Scientist: The target is a HIT domain-containing protein: MHWKENRIKSAKNDTIRMVIKELKGSYVVFGDVQFLPGYCVLLPKREVRLLNDLTLEERQDYLLDMSFVGDAMMKALKPTRVNYEILGNKDYFLHAHLFQRYEWEDESVRYMPVWAYDASNWSNEETAYDSDKHDEIRNKIKNELEQLYNI

The starting minibinder is: GIDIEIEIKYNEDKGILYIRIKIIIGKYVIDITYLKKDSYDPNILSIYIYDKDKPGKFLLIIVILF

Co-folded model of the target and the binder:
């Protein structure tokens, strides 16, 4: 089954360890490129096209989860900020991109939307997600999320 | 003169098609990159113009997500 055809089922059966954690209203998974270390995508638990297609309760859970993942990122990886992007104009299903932004980023792109990074960054095998390379990042974010939800 | 450099990378297993066309005219570079990728990320077409002696200081950035 192609991952795009059943994104939620693929997250539930995460044998390649791209899923960091199942949250109350979402799955937080790694993005497939990590030149900005810790890049995650937030998936809903139900396939919907728009944020506005979620029920009120589902939306509350999803949006709060998104903010908690941001909190976990800030503590775990200490970026200067997190960019939250819900787009979906091409892939018409709900997902959120969460990008950490770092002071060490090159000046030419540091203050730009992440998409100003040239296309080679998005296909670079040396910074592609790898379950062994990114295991420490996974554990840091997961541990911070566990602490936040135990409030 | 005009120098043209072309790089193509294709990875069927990862659903990646990457194309880079770099056009060098005098001291200026027109750096065109195209990425189609089977992922959550959008596909990207980028056009950068810069002085070849000052890489990373772009005179123009055009990015198209598709």
């Amino acid at each position: 089954m192609h991952w795009k055809e059943n994104r939620i089922k693929s997250a539930k059966n995460d044998t390649i360890r791209m899923v960091i954690k199942e949250l109350k209203g979402s799955y937080v998974v790694f993005g497939d490129v990590q030149f900005l270390p810790g890049y995650c995508v937030l998936l809903p638990k139900r396939e919907v096209r728009l944020l506005n297609d979620l029920t009120l309760e589902e939306r509350q859970d999803y949006l709060l989860d998104m903010s908690f993942v941001g909190d976990a990122m800030m503590k775990a990886l200490k970026p200067t900020r997190v960019n939250y992007e819900i787009l979906g104009n091409k892939d018409y299903f709900l997902h959120a991109h969460l990008f950490q932004r770092y002071e060490w980023e090159d000046e030419s792109v540091r203050y730009m939307p992440v998409w100003a990074y040239d296309a080679s960054n998005w296909s670079n095998e040396e910074t592609a997600y790898d379950s062994d390379k990114h295991d420490e990042i996974r554990n840091k974010i997961k541990n911070e999320l566990e602490q936040l939800y135990n409030i | 003169g005009i120098d043209i450099e072309i790089e193509i990378k294709y990875n069927e297993d990862k659903g990646i098609l990457y194309i880079r066309i770099k056009i060098i005219i005098g001291k200026y570079v027109i750096d065109i990159t195209y990425l189609k990728k089977d992922s959550y990320d959008p596909n990207i077409l980028s056009i950068y113009i810069y002085d070849k002696d000052k890489p990373g200081k772009f005179l123009l950035i055009i990015v198209i997500l598709f």

The structures and the effects of every edit are inferred from computational predictions, not measured.

Binder T33, on strand 3, hydrogen-bonds to the backbone of target A119. Is the T33Q mutant predicted to bind more tightly than the starting design?

Colleague: Yes, more tightly. Q33 keeps that bond, rests against target A119, and adds hydrogen bonds to target D118 and the S120 backbone. Two contacts elsewhere drop out, but glutamine's longer reach probably outweighs them. This mutant becomes the incumbent.

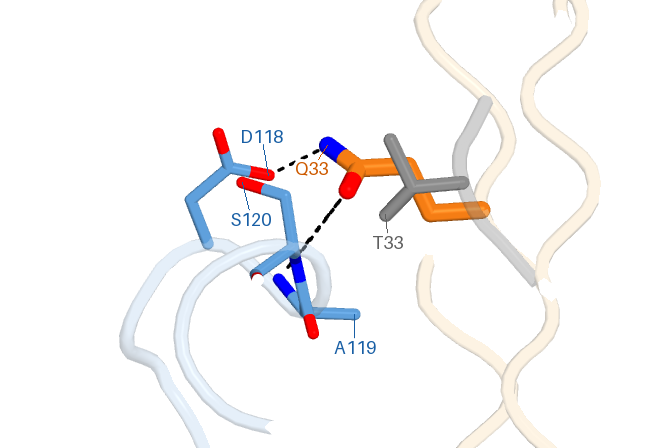
T33Q beside target D118, A119 and S120, with the old side chain gray, the new one orange and target residues blue. The close-ups each come from a single predicted structure, whose polar contacts are dashed; only those that persist from model to model count as bonds in the text.

Scientist: In the binder's loop, Y40 lies against target R7, V41, L43 and H95, and P42 against target W115. How do Y40D and P42F together alter the modelled interaction?

Colleague: It is greatly diminished, and the mutant cannot be placed reliably on the target. Aspartate may suit the tyrosine's partly nonpolar site poorly, and phenylalanine may distort the loop, but their effects can't be separated.

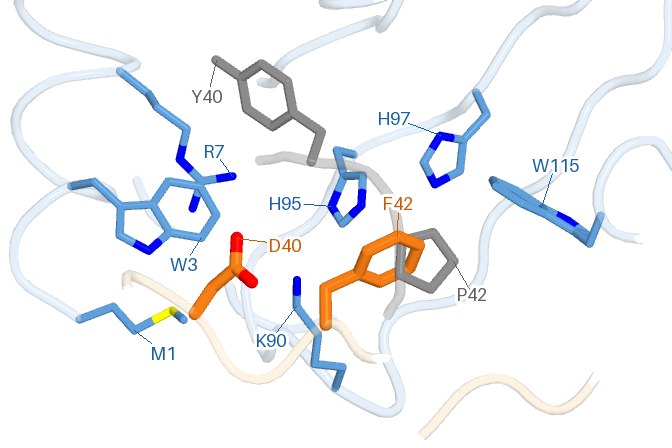
Y40D and P42F, laid onto the earlier design's pose, near target W3, R7, H95 and W115.

Scientist: Binder K14, in a loop, forms a salt bridge with target E125. Does K14H improve predicted affinity?

Colleague: No, it stays about level, and K14 is kept. Histidine finds no lasting partner, which suggests the salt bridge contributes little.

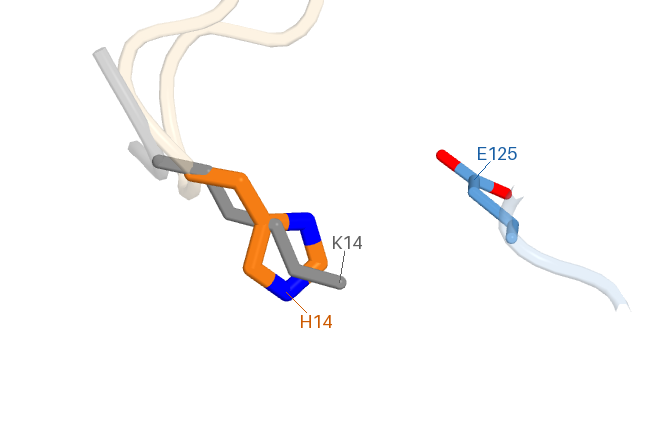
K14H beside target E125.

Scientist: Binder loop residue D41 hydrogen-bonds to target Y39, touches Y39 and W122, and sits near the target's negative D32. Its backbone bonds to target K90. Would D41I be expected to help or hurt?

Colleague: Help, by a wide margin. I41 gives up the Y39 bond, keeps the backbone bond, and nestles against target W115 and W122. The likely gain is relief of charge repulsion together with hydrophobic contact on both rings. D41I joins T33Q in the incumbent.

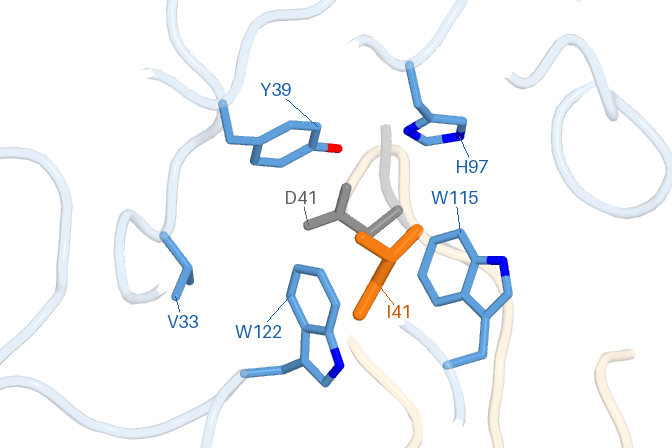
D41I among target V33, Y39, H97, W115 and W122.

Scientist: Binder N43, on strand 4, hydrogen-bonds to target K90. Describe the change in predicted affinity with N43D.

Colleague: It holds roughly steady. D43 makes a salt bridge with that lysine, perhaps worth no more than the hydrogen bond once the cost of shedding water is paid. The incumbent keeps N43.

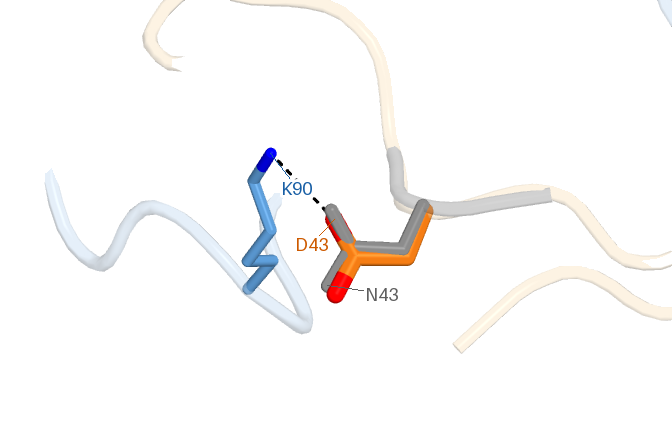
N43D beside target K90.

Scientist: Next along that strand, binder I44 touches target W122. Is the I44L mutant predicted to bind more tightly than the incumbent?

Colleague: No, about as tightly, so I44 stays. Leucine reaches target W115 as well as W122, yet either hydrophobic side chain seems adequate here.

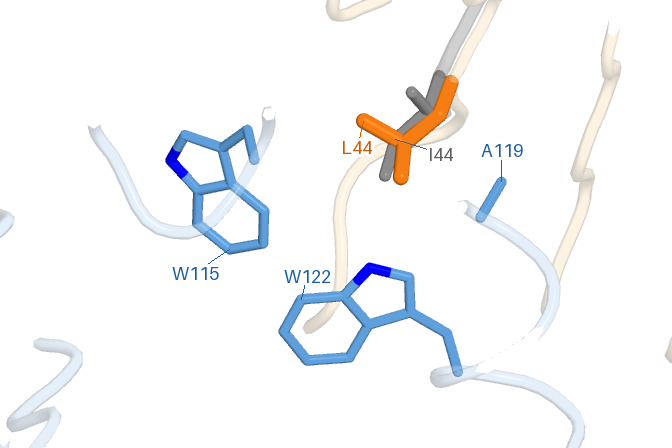
I44L near target W115, A119 and W122.

Scientist: Binder loop residue D38 lies against target M1 and W3 and hydrogen-bonds to W3. How does D38V alter the modelled interaction?

Colleague: It is diminished. Valine touches target R7 instead, while binder Y40 loses contact with target W3 and R7, though it gains others. A side chain that cannot hydrogen-bond may let the loop settle less favorably.

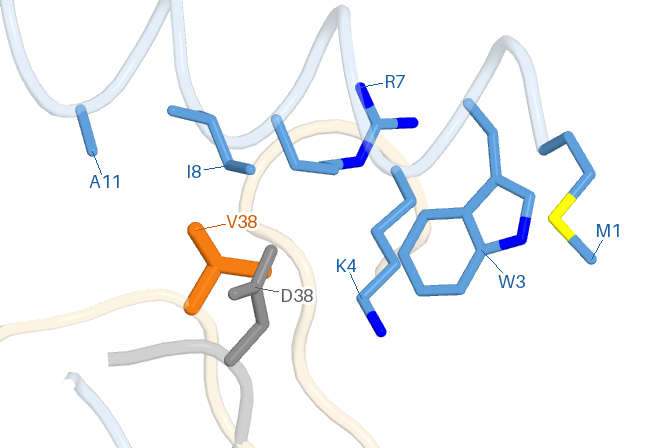
D38V near target M1, W3, K4 and R7.

Scientist: Binder L65, on strand 5, rests on target W115. Does L65F improve predicted affinity?

Colleague: No, it drops sharply. Phenylalanine still meets W115, and the backbone of binder K37 loses its bond to target K90. The larger ring may crowd the site, but the contacts alone don't explain so large a fall.

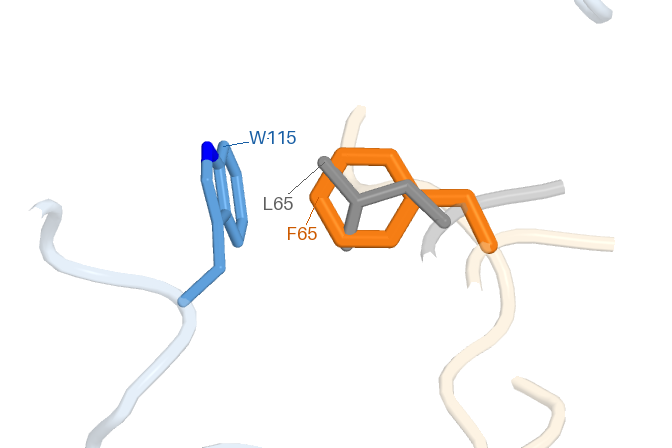
L65F beside target W115.

Scientist: Binder P42 also leans on target W115. Would P42A be expected to help or hurt?

Colleague: Hurt, badly. Alanine holds no consistent contact with the target. Proline probably supplies both a surface for the tryptophan and a backbone constraint that shapes the loop.

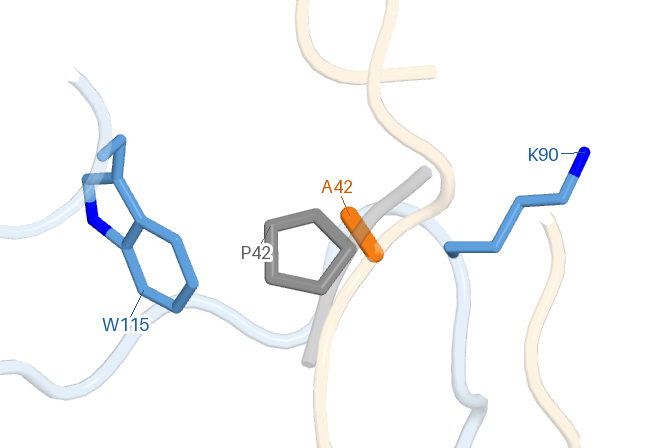
P42A near target K90 and W115.

Scientist: Back at binder D38, with its contacts to target M1 and W3, describe the change in predicted affinity with D38L.

Colleague: It falls. Leucine settles against nothing on the target. As with valine, the missing hydrogen bond to W3 is a plausible cause.

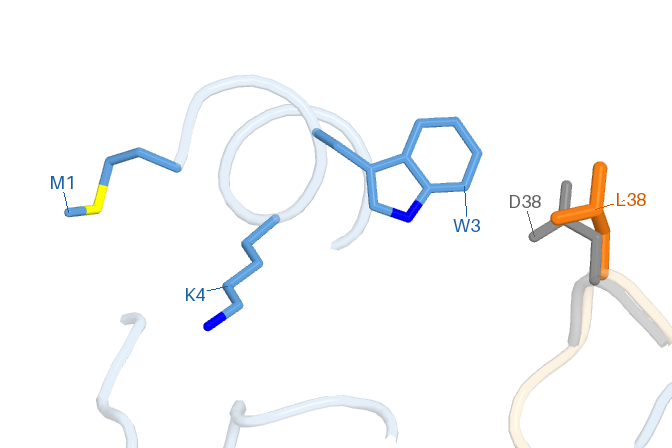
D38L near target M1, W3 and K4.

Scientist: Binder Y48, on strand 4, hydrogen-bonds to the backbone of target A116 and Y117, and binder loop residue F58 touches target S108. Is a mutant with Y48L and F58S predicted to bind more tightly?

Colleague: No, less tightly. Neither new residue keeps hold of the target, and binder D38 lets go of target W3. Leucine's side chain cannot replace tyrosine's hydrogen bonds and serine lacks phenylalanine's bulk, so either edit, or both, could be responsible.

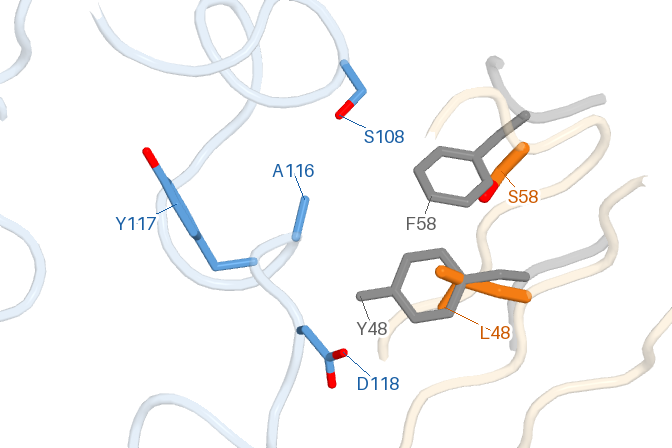
Y48L and F58S near target S108, A116, Y117 and D118.

Scientist: Binder I41 sits against target W115 and W122, its backbone bonded to target K90. How does I41L alter the modelled interaction?

Colleague: It is diminished. Leucine has the same partners, so the contacts don't explain it. Isoleucine, branching closer to the backbone, may fit the space better.

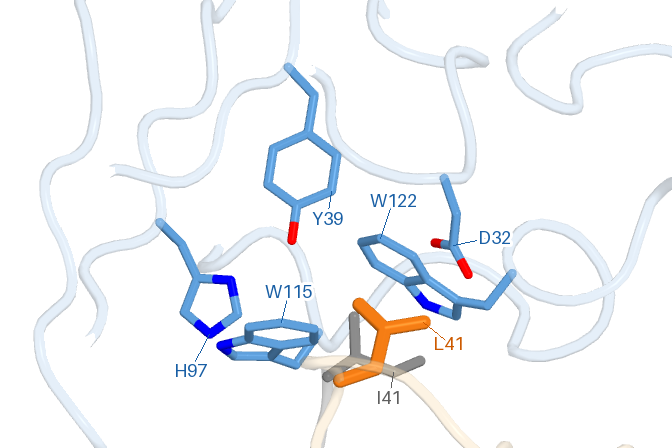
I41L among target D32, Y39, H97, W115 and W122.

Scientist: Binder L35, on strand 3, lies against target W122. Does L35K improve predicted affinity?

Colleague: No, it drops steeply. Lysine still reaches W122, but probably pays heavily for bringing a charge into a nonpolar contact.

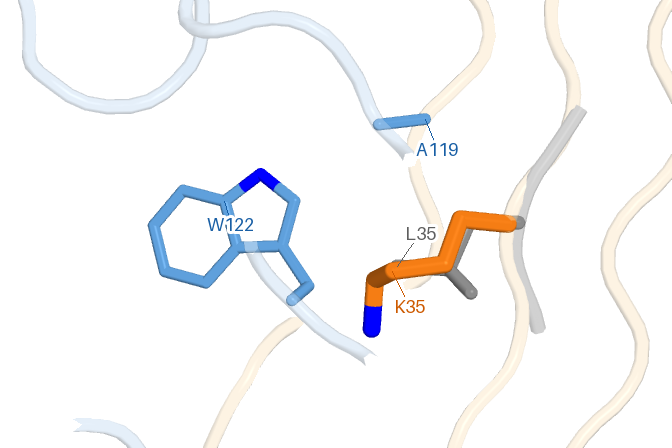
L35K near target A119 and W122.

Scientist: Returning to binder I41, against target W115 and W122, would I41K be expected to help or hurt?

Colleague: Hurt, severely. K41 retains both tryptophan contacts and the backbone bond, and even forms a salt bridge with target D32, while binder D38 and Y40 lose touch with target W3. Since aspartate and lysine both fare far worse than isoleucine, burying either charge here seems costly.

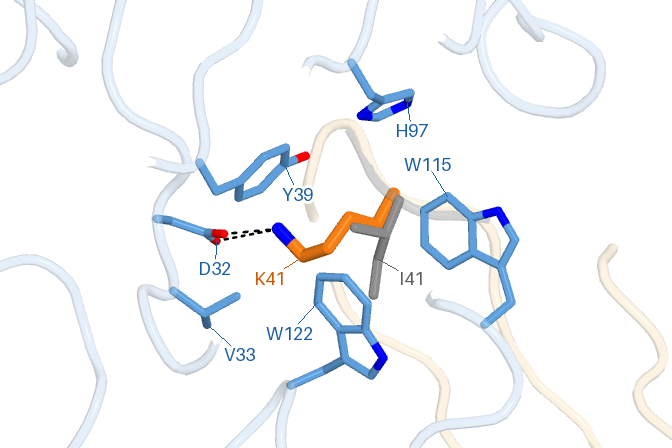
I41K among target D32, Y39, W115 and W122.

Scientist: Take binder D38 again, hydrogen-bonded to target W3. Describe the change in predicted affinity with D38Y.

Colleague: It falls. Tyrosine only grazes target M1, W3, K4 and D32. Valine, leucine and tyrosine all lose the W3 bond, suggesting that aspartate's short, polar side chain is well placed to make it.

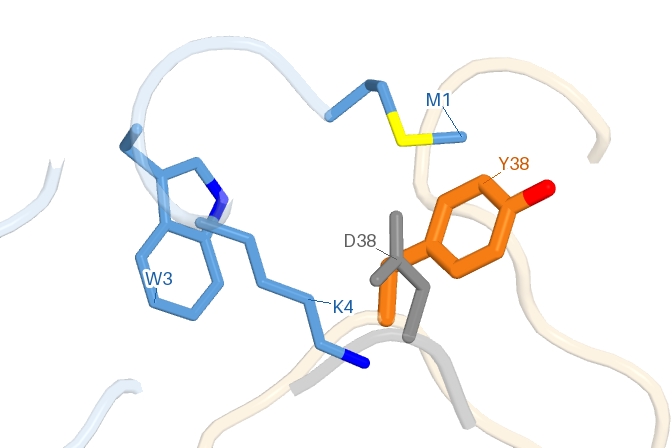
D38Y near target M1, W3 and K4.

Scientist: Binder I16, on strand 2, touches target S123, and binder Y48 bonds to the backbone of target A116 and Y117. Is a mutant with I16V and Y48K predicted to bind more tightly than the incumbent?

Colleague: Yes, more tightly, and both edits are kept. V16 only brushes S123. K48 retains the A116 bond, loses the one to Y117 and forms a salt bridge with target D118, while binder I61 gains contact with target A116. The charge pairing is a plausible reason, though neither edit appears alone, so neither can take the credit.

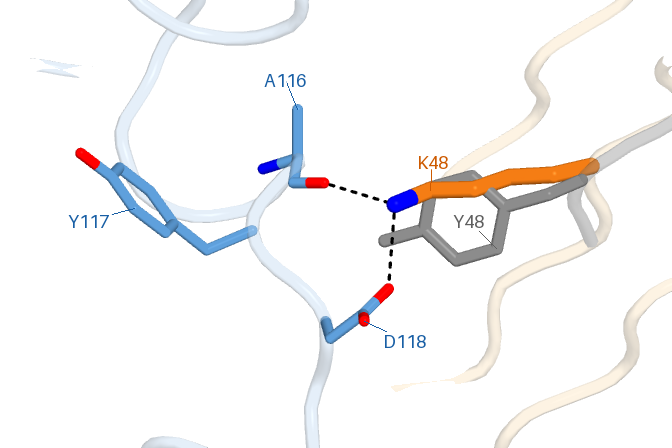
Y48K near target A116, Y117 and D118.

Scientist: Which design is best overall?

Colleague: The one carrying I16V, T33Q, D41I and Y48K. It is predicted to bind far better than the start, with a confidently modelled interface. Its sequence is: GIDIEIEIKYNEDKGVLYIRIKIIIGKYVIDIQYLKKDSYIPNILSIKIYDKDKPGKFLLIIVILF

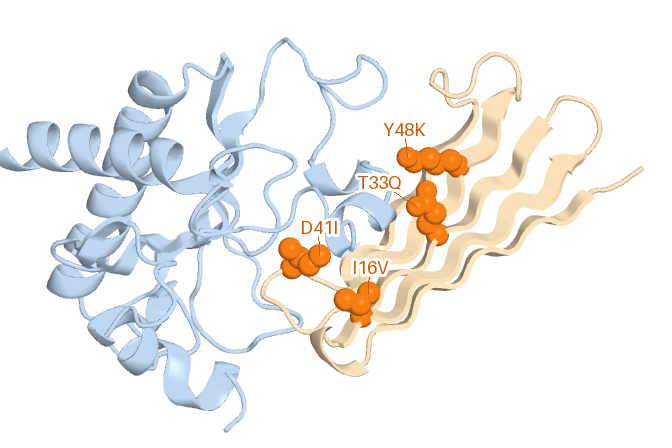
The whole final complex, target pale blue and binder pale orange, with side chains that differ from the start as orange spheres.

Scientist: What does this target want from a binder?

Colleague: The predictions favor a closely fitted hydrophobic surface against target W115 and W122, made of binder L35, I41, P42 and L65. They disfavor lysine at binder position 35, either charge or even leucine at 41, alanine at 42 and phenylalanine at 65. Position 44 accepts isoleucine or leucine.

Around that core, they favor well-placed polar groups: binder Q33 reaching target D118 through S120, and binder D38, rather than a hydrophobic or aromatic residue, facing target W3. Binder K48 opposite target D118, and binder Y40 against target R7, V41, L43 and H95, also look worth keeping, though the evidence for each comes from paired edits.

A salt bridge alone is a poor guide to predicted affinity. Losing one at binder position 14 or adding one at 43 changes little, and gaining one at 41 does not make up for putting a charge beside the tryptophans.